Reading an antibody interface on Plasmodium replication factor A protein 3

The surface this antibody Fv covers on Plasmodium replication factor A protein 3 combines a helical stretch near the C-terminus, the tail beyond it, the N-terminal segment and neighbouring strands. All structures and outcomes here are computed rather than measured, so every statement about binding is a prediction from a modelled interface.

Target sequence, possibly one domain of the protein: MEQFIAPRVNKKYLNKFYNKNVRIVGKVLKKEGGELTLQTCDNEEIKCFLSESQGEDKLDQYVEVLGKVNEDDTLSDIVYVQNGGNSLNLNEINNLINLTFLEEFGEIF

Starting antibody: VH: QVQLQESGPGLVKPSQTLSLTCTVSGGSISSGGYGWSWIRQPPGKGLEWIGVIFYRGSTYYSPSLKSRVSISWDTSKNQFSLKLSSVTPADTAVYYCARAYFGLYGFAFGYWGQGTMVTVSS VL: QSALTQPPSVSGTPGQSVTISCAGANNFQLVDDIVSWYQQLPGTAPKLMIYKNNERPSGIPDRFSGSKSGNTASLTISGLQAEDEADYYCASLTLNVQLVFGTGTKLTVL

Numbering runs sequentially along each chain. Antibody residues are marked VH or VL, and unmarked residues belong to the target. Each round mutates the reference, the best design so far, and is compared with it.

1. Q: VH Gly32 grazes Glu103 and Gly106, VH Leu104 rests on Phe101, and VL Ile34 has no steady contact. What do VH G32R, VH L104P and VL I34P do? A: Predicted binding is essentially unchanged, and the starting design remains the reference. The arginine forms a salt bridge with Glu103, the VH proline meets Pro7, Thr100, Phe101 and Phe105, and the VL proline brushes Ile5 and Arg23. However, VH Gly33, Tyr55 and Phe102 lose contacts with Glu103, which may cancel the gains.

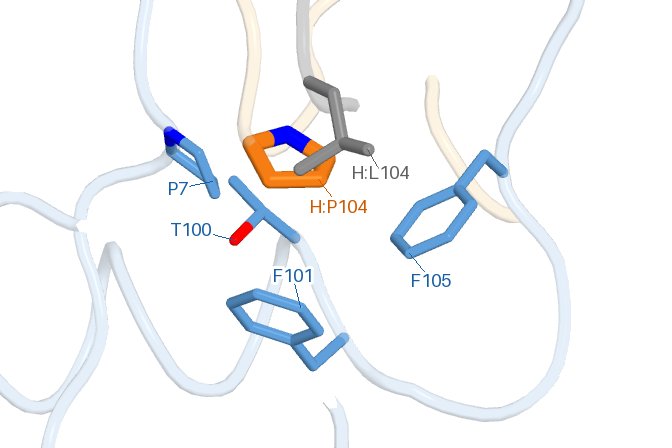
VH L104P beside Pro7, Thr100, Phe101 and Phe105, with the old side chain gray, the new one orange and the target's residues blue. Only one of the repeated predictions is pictured each time, with dashes for its possible hydrogen bonds; the text goes by what most predictions agree on, which may be fewer bonds.

2. Q: What about VH L104P and VL I34P alone, again replacing the leucine on Phe101 and the unengaged isoleucine? A: The design ranks about the same and is not kept. The VH proline touches Thr100 and Phe101, while the VL proline skims Arg23. The same Glu103 contacts disappear, so their loss does not require the arginine.

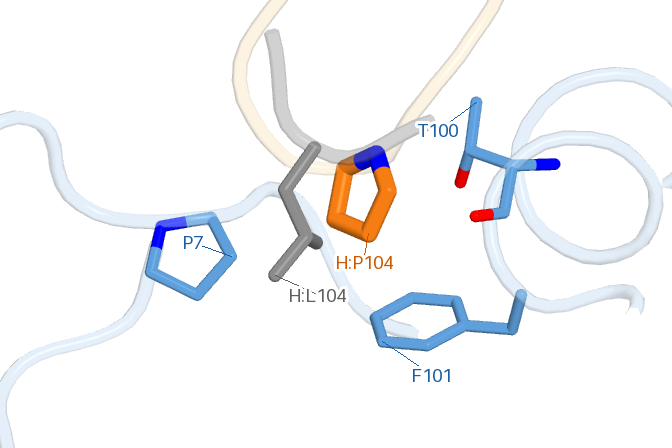
VH L104P near Pro7, Thr100 and Phe101.

3. Q: VH Gly32 lies near Glu103 and Gly106, VL Asn96 grazes Glu92, and VL Val97 sits on Leu96. How do VH G32R, VL N96S and VL V97I fare? A: The design scores above the reference and replaces it, carrying all three mutations forward. The arginine only brushes Phe105 and Gly106, and the other two keep their predecessors' partners. Isoleucine may cover the hydrophobic Leu96 more fully, but the contacts show no clear cause.

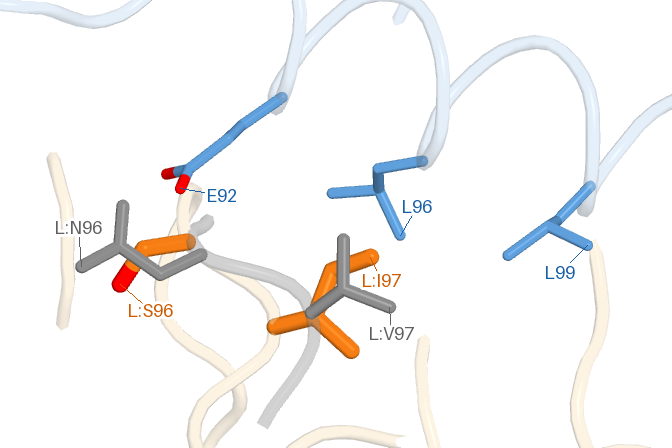
VL V97I and VL N96S with Glu92, Leu96 and Leu99.

4. Q: VH Tyr34 lies against Gly106 and Glu107, hydrogen-bonding to the latter's backbone, while VH Arg99 lightly touches Glu107, Ile108 and Phe109. What follows from VH Y34I and VH R99D? A: The modelled interface deteriorates, so neither is kept. Isoleucine only grazes Glu103 and Ile108, aspartate finds no steady partner, and VH Tyr101 and VL Tyr51 lose contacts with the tail. Removing a hydrogen-bond donor and adding negative charge near this acidic tail probably loosens the hold.

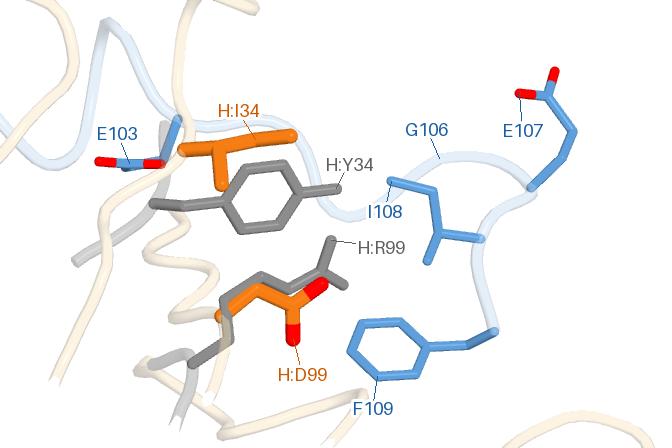
VH Y34I and VH R99D with Glu103, Gly106, Glu107, Ile108 and Phe109.

5. Q: VH Arg56 skims Leu102, VH Leu104 nestles against Pro7, Thr100 and Phe101, and VL Gln29 brushes Gly84 and Leu88. Where do VH R56K, VH L104S and VL Q29F lead? A: The design ranks worse and is dropped. Lysine and phenylalanine make no lasting contact, and serine just reaches Thr100. A small polar side chain likely leaves the leucine's hydrophobic patch uncovered.

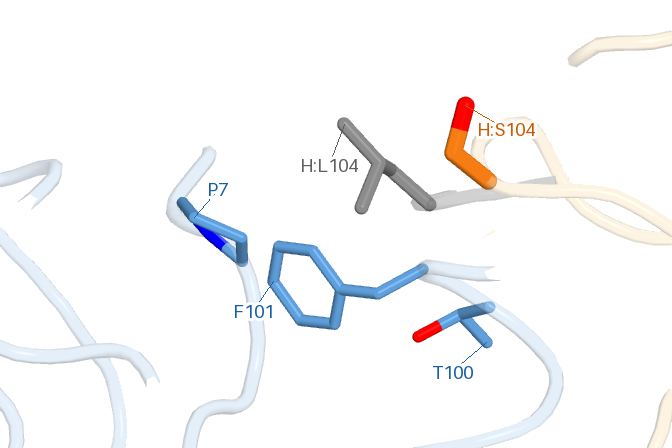
VH L104S with Pro7, Thr100 and Phe101.

6. Q: VH Tyr34 holds Gly106 and Glu107, VH Tyr55 grazes Leu102, and VH Tyr105 covers Ile5 and Pro7. What happens with VH Y34E, VH Y55R and VH Y105F? A: Predicted binding is about unchanged, and the reference stands. Glutamate lands near the like-charged Glu107, but arginine pairs with Glu103 and phenylalanine adds Ala6 to the ring's contacts. Repulsion and attraction may roughly balance.

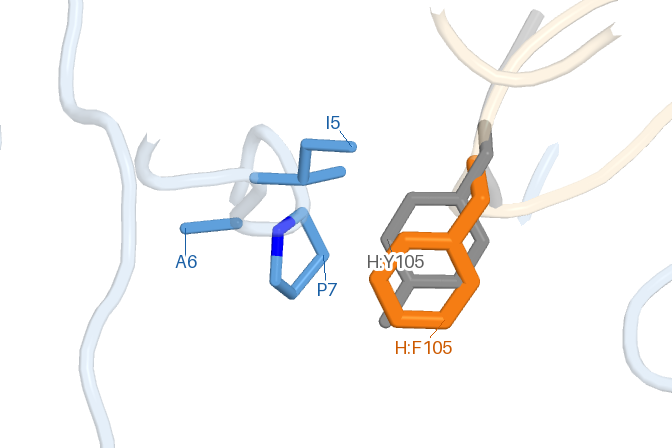
VH Y105F with Ile5, Ala6 and Pro7.

7. Q: VL Phe28 sits among Val25, Val63, Glu64, Gln82, Asn83, Gly84 and Leu88, and VL Ile97 rests on Leu96. What comes of VL F28S and VL I97Q? A: The design scores below the reference and is set aside. The antibody shifts, leaving serine in faint contact with Gly84. Glutamine trades Leu96 for Glu92 and Ile93, with a hydrogen bond to the Glu92 backbone. That bond probably cannot repay the lost hydrophobic packing.

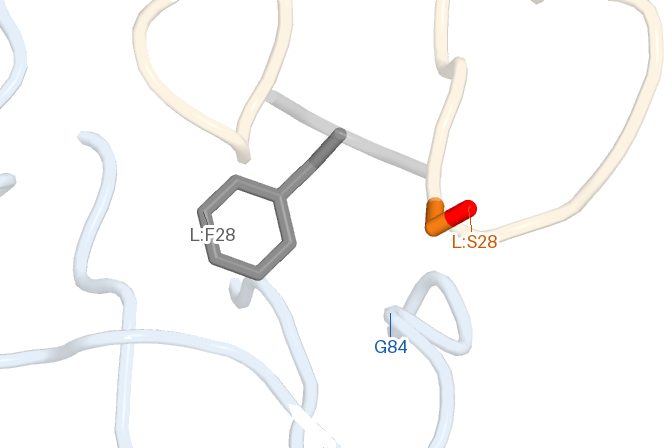
VL F28S near Gly84, with the old antibody laid onto the new pose.

8. Q: VH Phe54 leans on Leu99, and VL Asn54 has no regular partner. What is the effect of VH F54V and VL N54S? A: Predicted binding is greatly improved, and this design becomes the reference, with both mutations. Valine still meets Leu99, and serine brushes Glu2. VH Tyr105 gains Ala6, while VH Tyr34 stops packing against Glu107 but keeps its hydrogen bond. The smaller valine may let neighbouring loops settle, though these modest changes do not explain so large a gain.

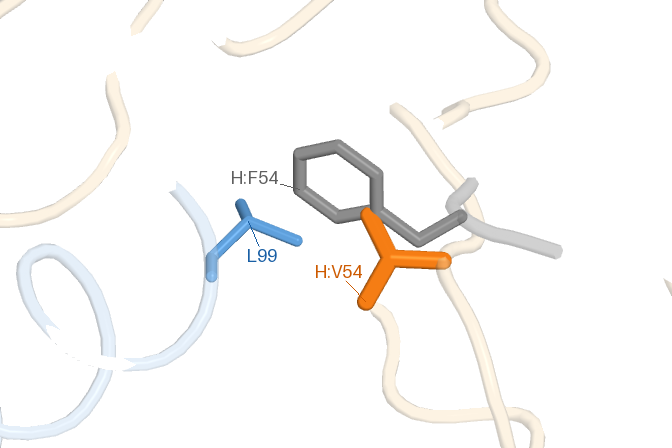
VH F54V against Leu99.

9. Q: VH Tyr34 engages Gly106 and the Glu107 backbone, VH Leu104 touches Pro7, Thr100, Phe101 and Glu103, and VL Phe28 occupies the patch around Val25 and Val63. How do VH Y34D, VH L104Y and VL F28W compare? A: The design ranks worse, and the reference stays. Aspartate makes no steady contact, and VH Arg99 loses its hydrogen bonds to the Glu107 and Ile108 backbone. The new tyrosine reaches Phe17 but leaves Glu103. Tryptophan bonds to the Asn83 backbone but gives up Val25, Val63 and Leu88, suggesting that the larger ring fits less well.

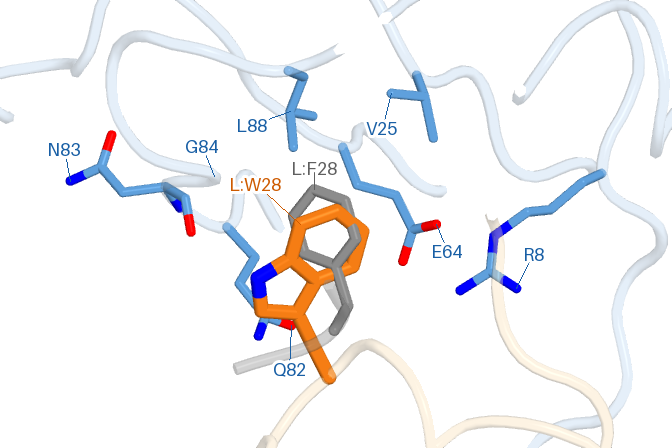
VL F28W with Val25, Glu64, Gln82, Asn83, Gly84 and Leu88.

10. Q: VH Tyr101 hydrogen-bonds to Glu103 and lies along Gly106, Glu107 and Ile108, while VL Asp32 forms salt bridges with Arg8 and Arg23. What do VH Y101I and VL D32Q bring? A: The modelled interface deteriorates sharply, and both are discarded. Isoleucine keeps the tail contacts but cannot hydrogen-bond to Glu103, and neutral glutamine merely grazes Arg8. The lost polar interactions are the likely cost, though the two mutations' shares are unknown.

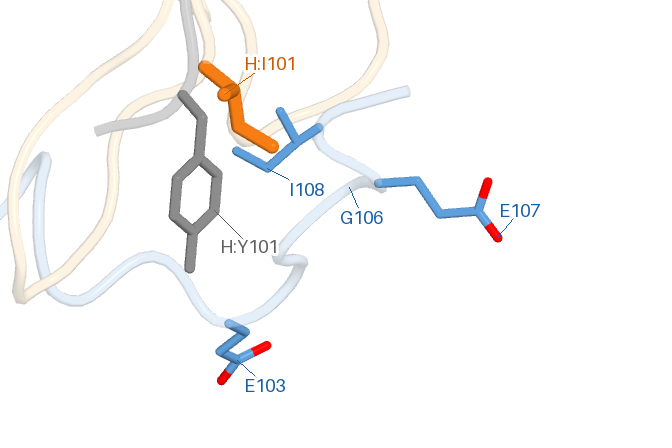
VH Y101I with Glu103, Gly106, Glu107 and Ile108.

11. Q: VH Leu104 covers Pro7, Thr100, Phe101 and Glu103, VL Gln29 bonds to the Gly84 backbone and touches Leu88, and VL Ile97 meets Asn95 and Leu96. How about VH L104S, VL Q29F and VL I97V? A: The design scores far below the reference and is not kept. Serine hydrogen-bonds to Thr100 and Glu103 but abandons Pro7 and Phe101, and valine keeps the same partners. The new phenylalanine meets Asn83, Gly84 and Leu88, while its neighbour VL Phe28 loses Val25 and Val63. As in round 5, lost hydrophobic cover is a plausible cause.

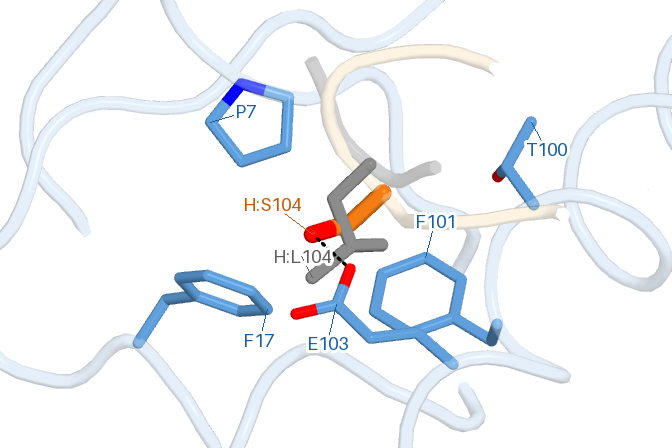
VH L104S with Pro7, Phe17, Thr100, Phe101 and Glu103.

12. Q: VH Gly33 skims Leu102, VH Val54 touches Leu99, and VH Tyr105 spans Ile5, Ala6 and Pro7. What results from VH G33L, VH V54L and VH Y105F? A: Predicted binding is much reduced, so the reference holds. VH Leu33 reaches Leu102, Phe105 and Gly106, and VH Leu54 stays on Leu99, but phenylalanine loses Ala6 and VL Leu48 loses Ile108. The contacts hardly account for the drop. Added bulk may strain the loops, since Y105F was tolerated in different company in round 6.

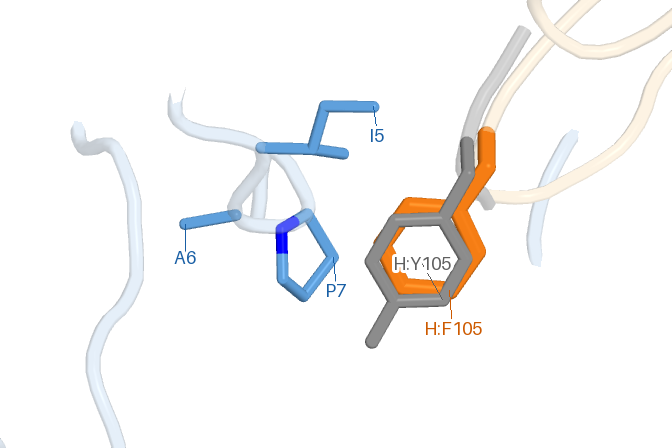
VH Y105F beside Ile5, Ala6 and Pro7.

13. Q: VH Tyr105 lies over Ile5, Ala6 and Pro7, VL Asp33 grazes Arg23, and VL Ile34 now touches Ile5. What do VH Y105R, VL D33E and VL I34Q change? A: The design ranks far worse and is dropped. Glutamate gains a salt bridge with Arg23, but VL Asp32 loses its bridge to Arg8. Neither arginine nor glutamine holds the target, which suggests that this nonpolar N-terminal stretch suits rings and hydrophobic side chains better.

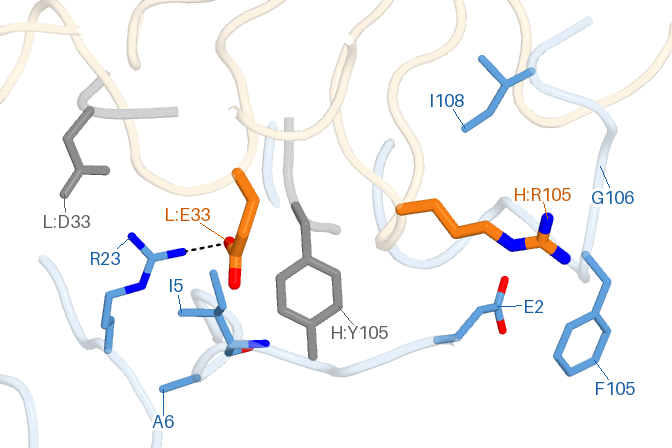
VH Y105R and VL D33E with Glu2, Ile5, Ala6 and Arg23, the old antibody laid onto the new pose.

14. Q: VH Arg32 now rests on Leu102 and Phe105, and VH Gly103 lightly touches Thr100 and Glu103. How do VH R32V and VH G103K turn out? A: The modelled interface deteriorates markedly, and neither is carried forward. Valine retains only Leu102, and lysine brushes Thr100, Phe105 and Gly106 without forming a salt bridge. VH Leu104 also loses Thr100, so replacing the flexible glycine may disturb CDR-H3.

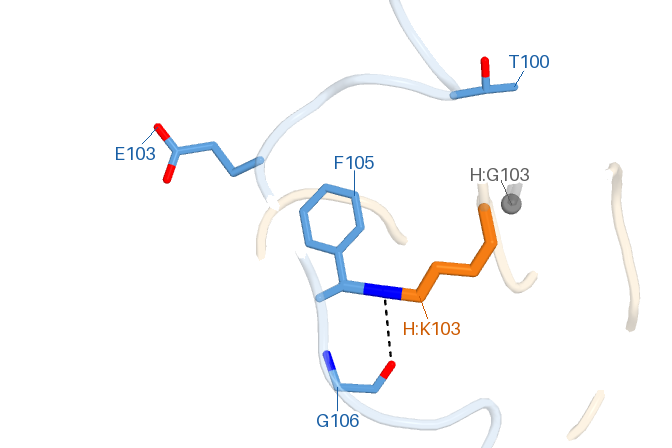
VH G103K with Thr100, Glu103, Phe105 and Gly106.

15. Q: VH Tyr111 contacts Phe109, VL Ile34 contacts Ile5, and VL Leu95 lies against Arg8 and Ile93. What follows VH Y111L, VL I34T and VL L95W? A: Predicted binding is strongly reduced, leaving the reference in place. Tryptophan adds Leu96, but leucine and threonine lose touch with the target, and VH Arg99 loses its bonds to the tail backbone. A weaker hold on both ends of the target chain probably outweighs the added contact.

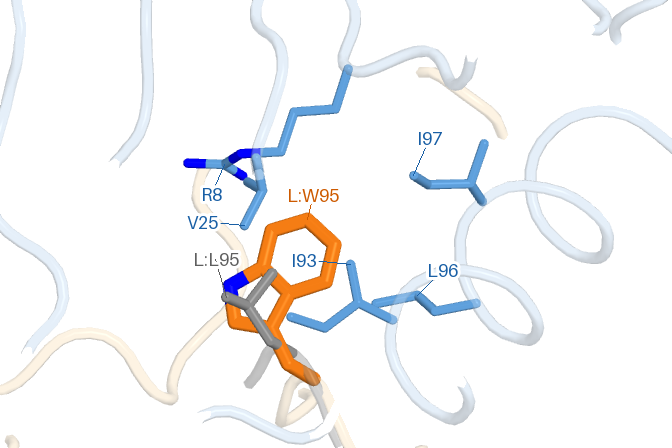
VL L95W with the target's Arg8, Val25, Ile93, Leu96 and Ile97.

16. Q: VH Gly33 is near Leu102, VH Tyr101 links Glu103 to the tail, and VH Tyr105 covers Ile5, Ala6 and Pro7. What about VH G33L, VH Y101R and VH Y105F? A: The design scores far below the reference and is discarded. Leucine touches Glu103, and phenylalanine again misses Ala6. Arginine forms a salt bridge with Glu103 but leaves the tail, and VH Tyr34 and Arg99 lose their bonds to Glu107. Taken with round 10, this suggests that tyrosine fits by both bonding and packing, although round 12 also fell with the other two mutations present.

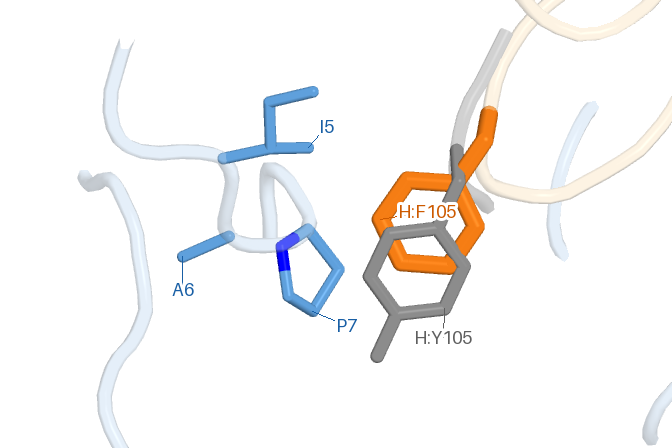
VH Y105F alongside Ile5, Ala6 and Pro7.

17. Q: VH Phe102 rests on Leu99, VL Phe28 fills the patch by Val25, Val63 and Leu88, and VL Ile34 meets Ile5. How do VH F102M, VL F28H and VL I34R fare? A: The design ranks far worse and is not kept. The antibody shifts, with methionine just brushing Leu99 and Thr100 and histidine only grazing Gly84. Arginine sits close to the like-charged Arg23, which loses its salt bridge with VL Asp32. Repulsion and lost hydrophobic packing probably both contribute.

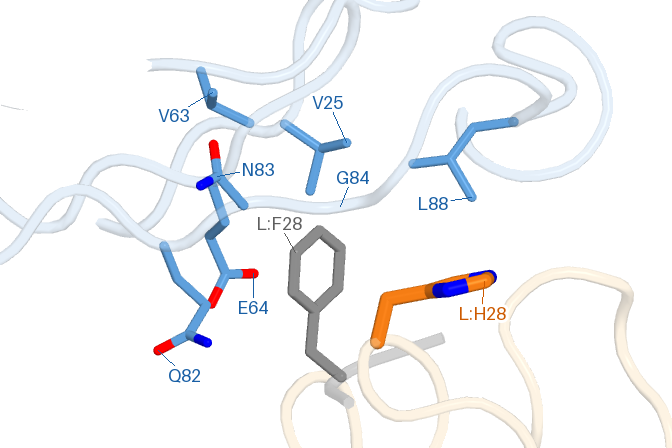
VL F28H with Val25, Val63, Glu64, Gln82, Gly84 and Leu88.

The best design overall is the one from round 8, which carries VH G32R and F54V with VL N54S, N96S and V97I. It ranks far better than the start, and its interface is predicted with confidence.

Final antibody: VH: QVQLQESGPGLVKPSQTLSLTCTVSGGSISSRGYGWSWIRQPPGKGLEWIGVIVYRGSTYYSPSLKSRVSISWDTSKNQFSLKLSSVTPADTAVYYCARAYFGLYGFAFGYWGQGTMVTVSS VL: QSALTQPPSVSGTPGQSVTISCAGANNFQLVDDIVSWYQQLPGTAPKLMIYKNSERPSGIPDRFSGSKSGNTASLTISGLQAEDEADYYCASLTLSIQLVFGTGTKLTVL

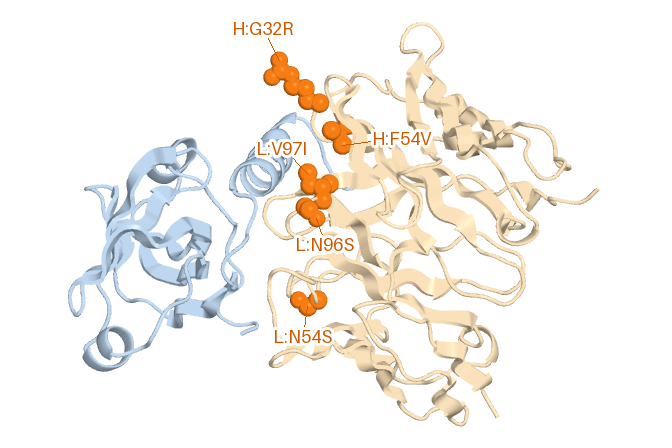
The whole final complex, with the target pale blue, the antibody pale orange and side chains that differ from the start as orange spheres.

What does this target want from a binder? No mutation was tested alone, so the lessons are inferences. The predictions favor hydrophobic cover: phenylalanine at VL 28 over Val25, Val63 and Leu88, a nonpolar residue at VH 104 against Pro7 and Phe101, and a ring at VH 105 over Ile5 to Pro7. Along the helical stretch, they favor compact valine at VH 54 beside Phe102 of VH, both on Leu99, with isoleucine at VL 97 on Leu96 and arginine at VH 32 lying over Leu102 and Phe105.

For Glu103 and the tail, they favor tyrosines at VH 34, 101 and 111, with VH Arg99 bonding to the backbone. The basic Arg8 and Arg23 call for the negative charge of VL Asp32. The predictions argue against enlarging the glycines at VH 33 and 103, placing like charges near Glu107 or Arg23, and giving up hydrophobic contact for a new hydrogen bond or salt bridge.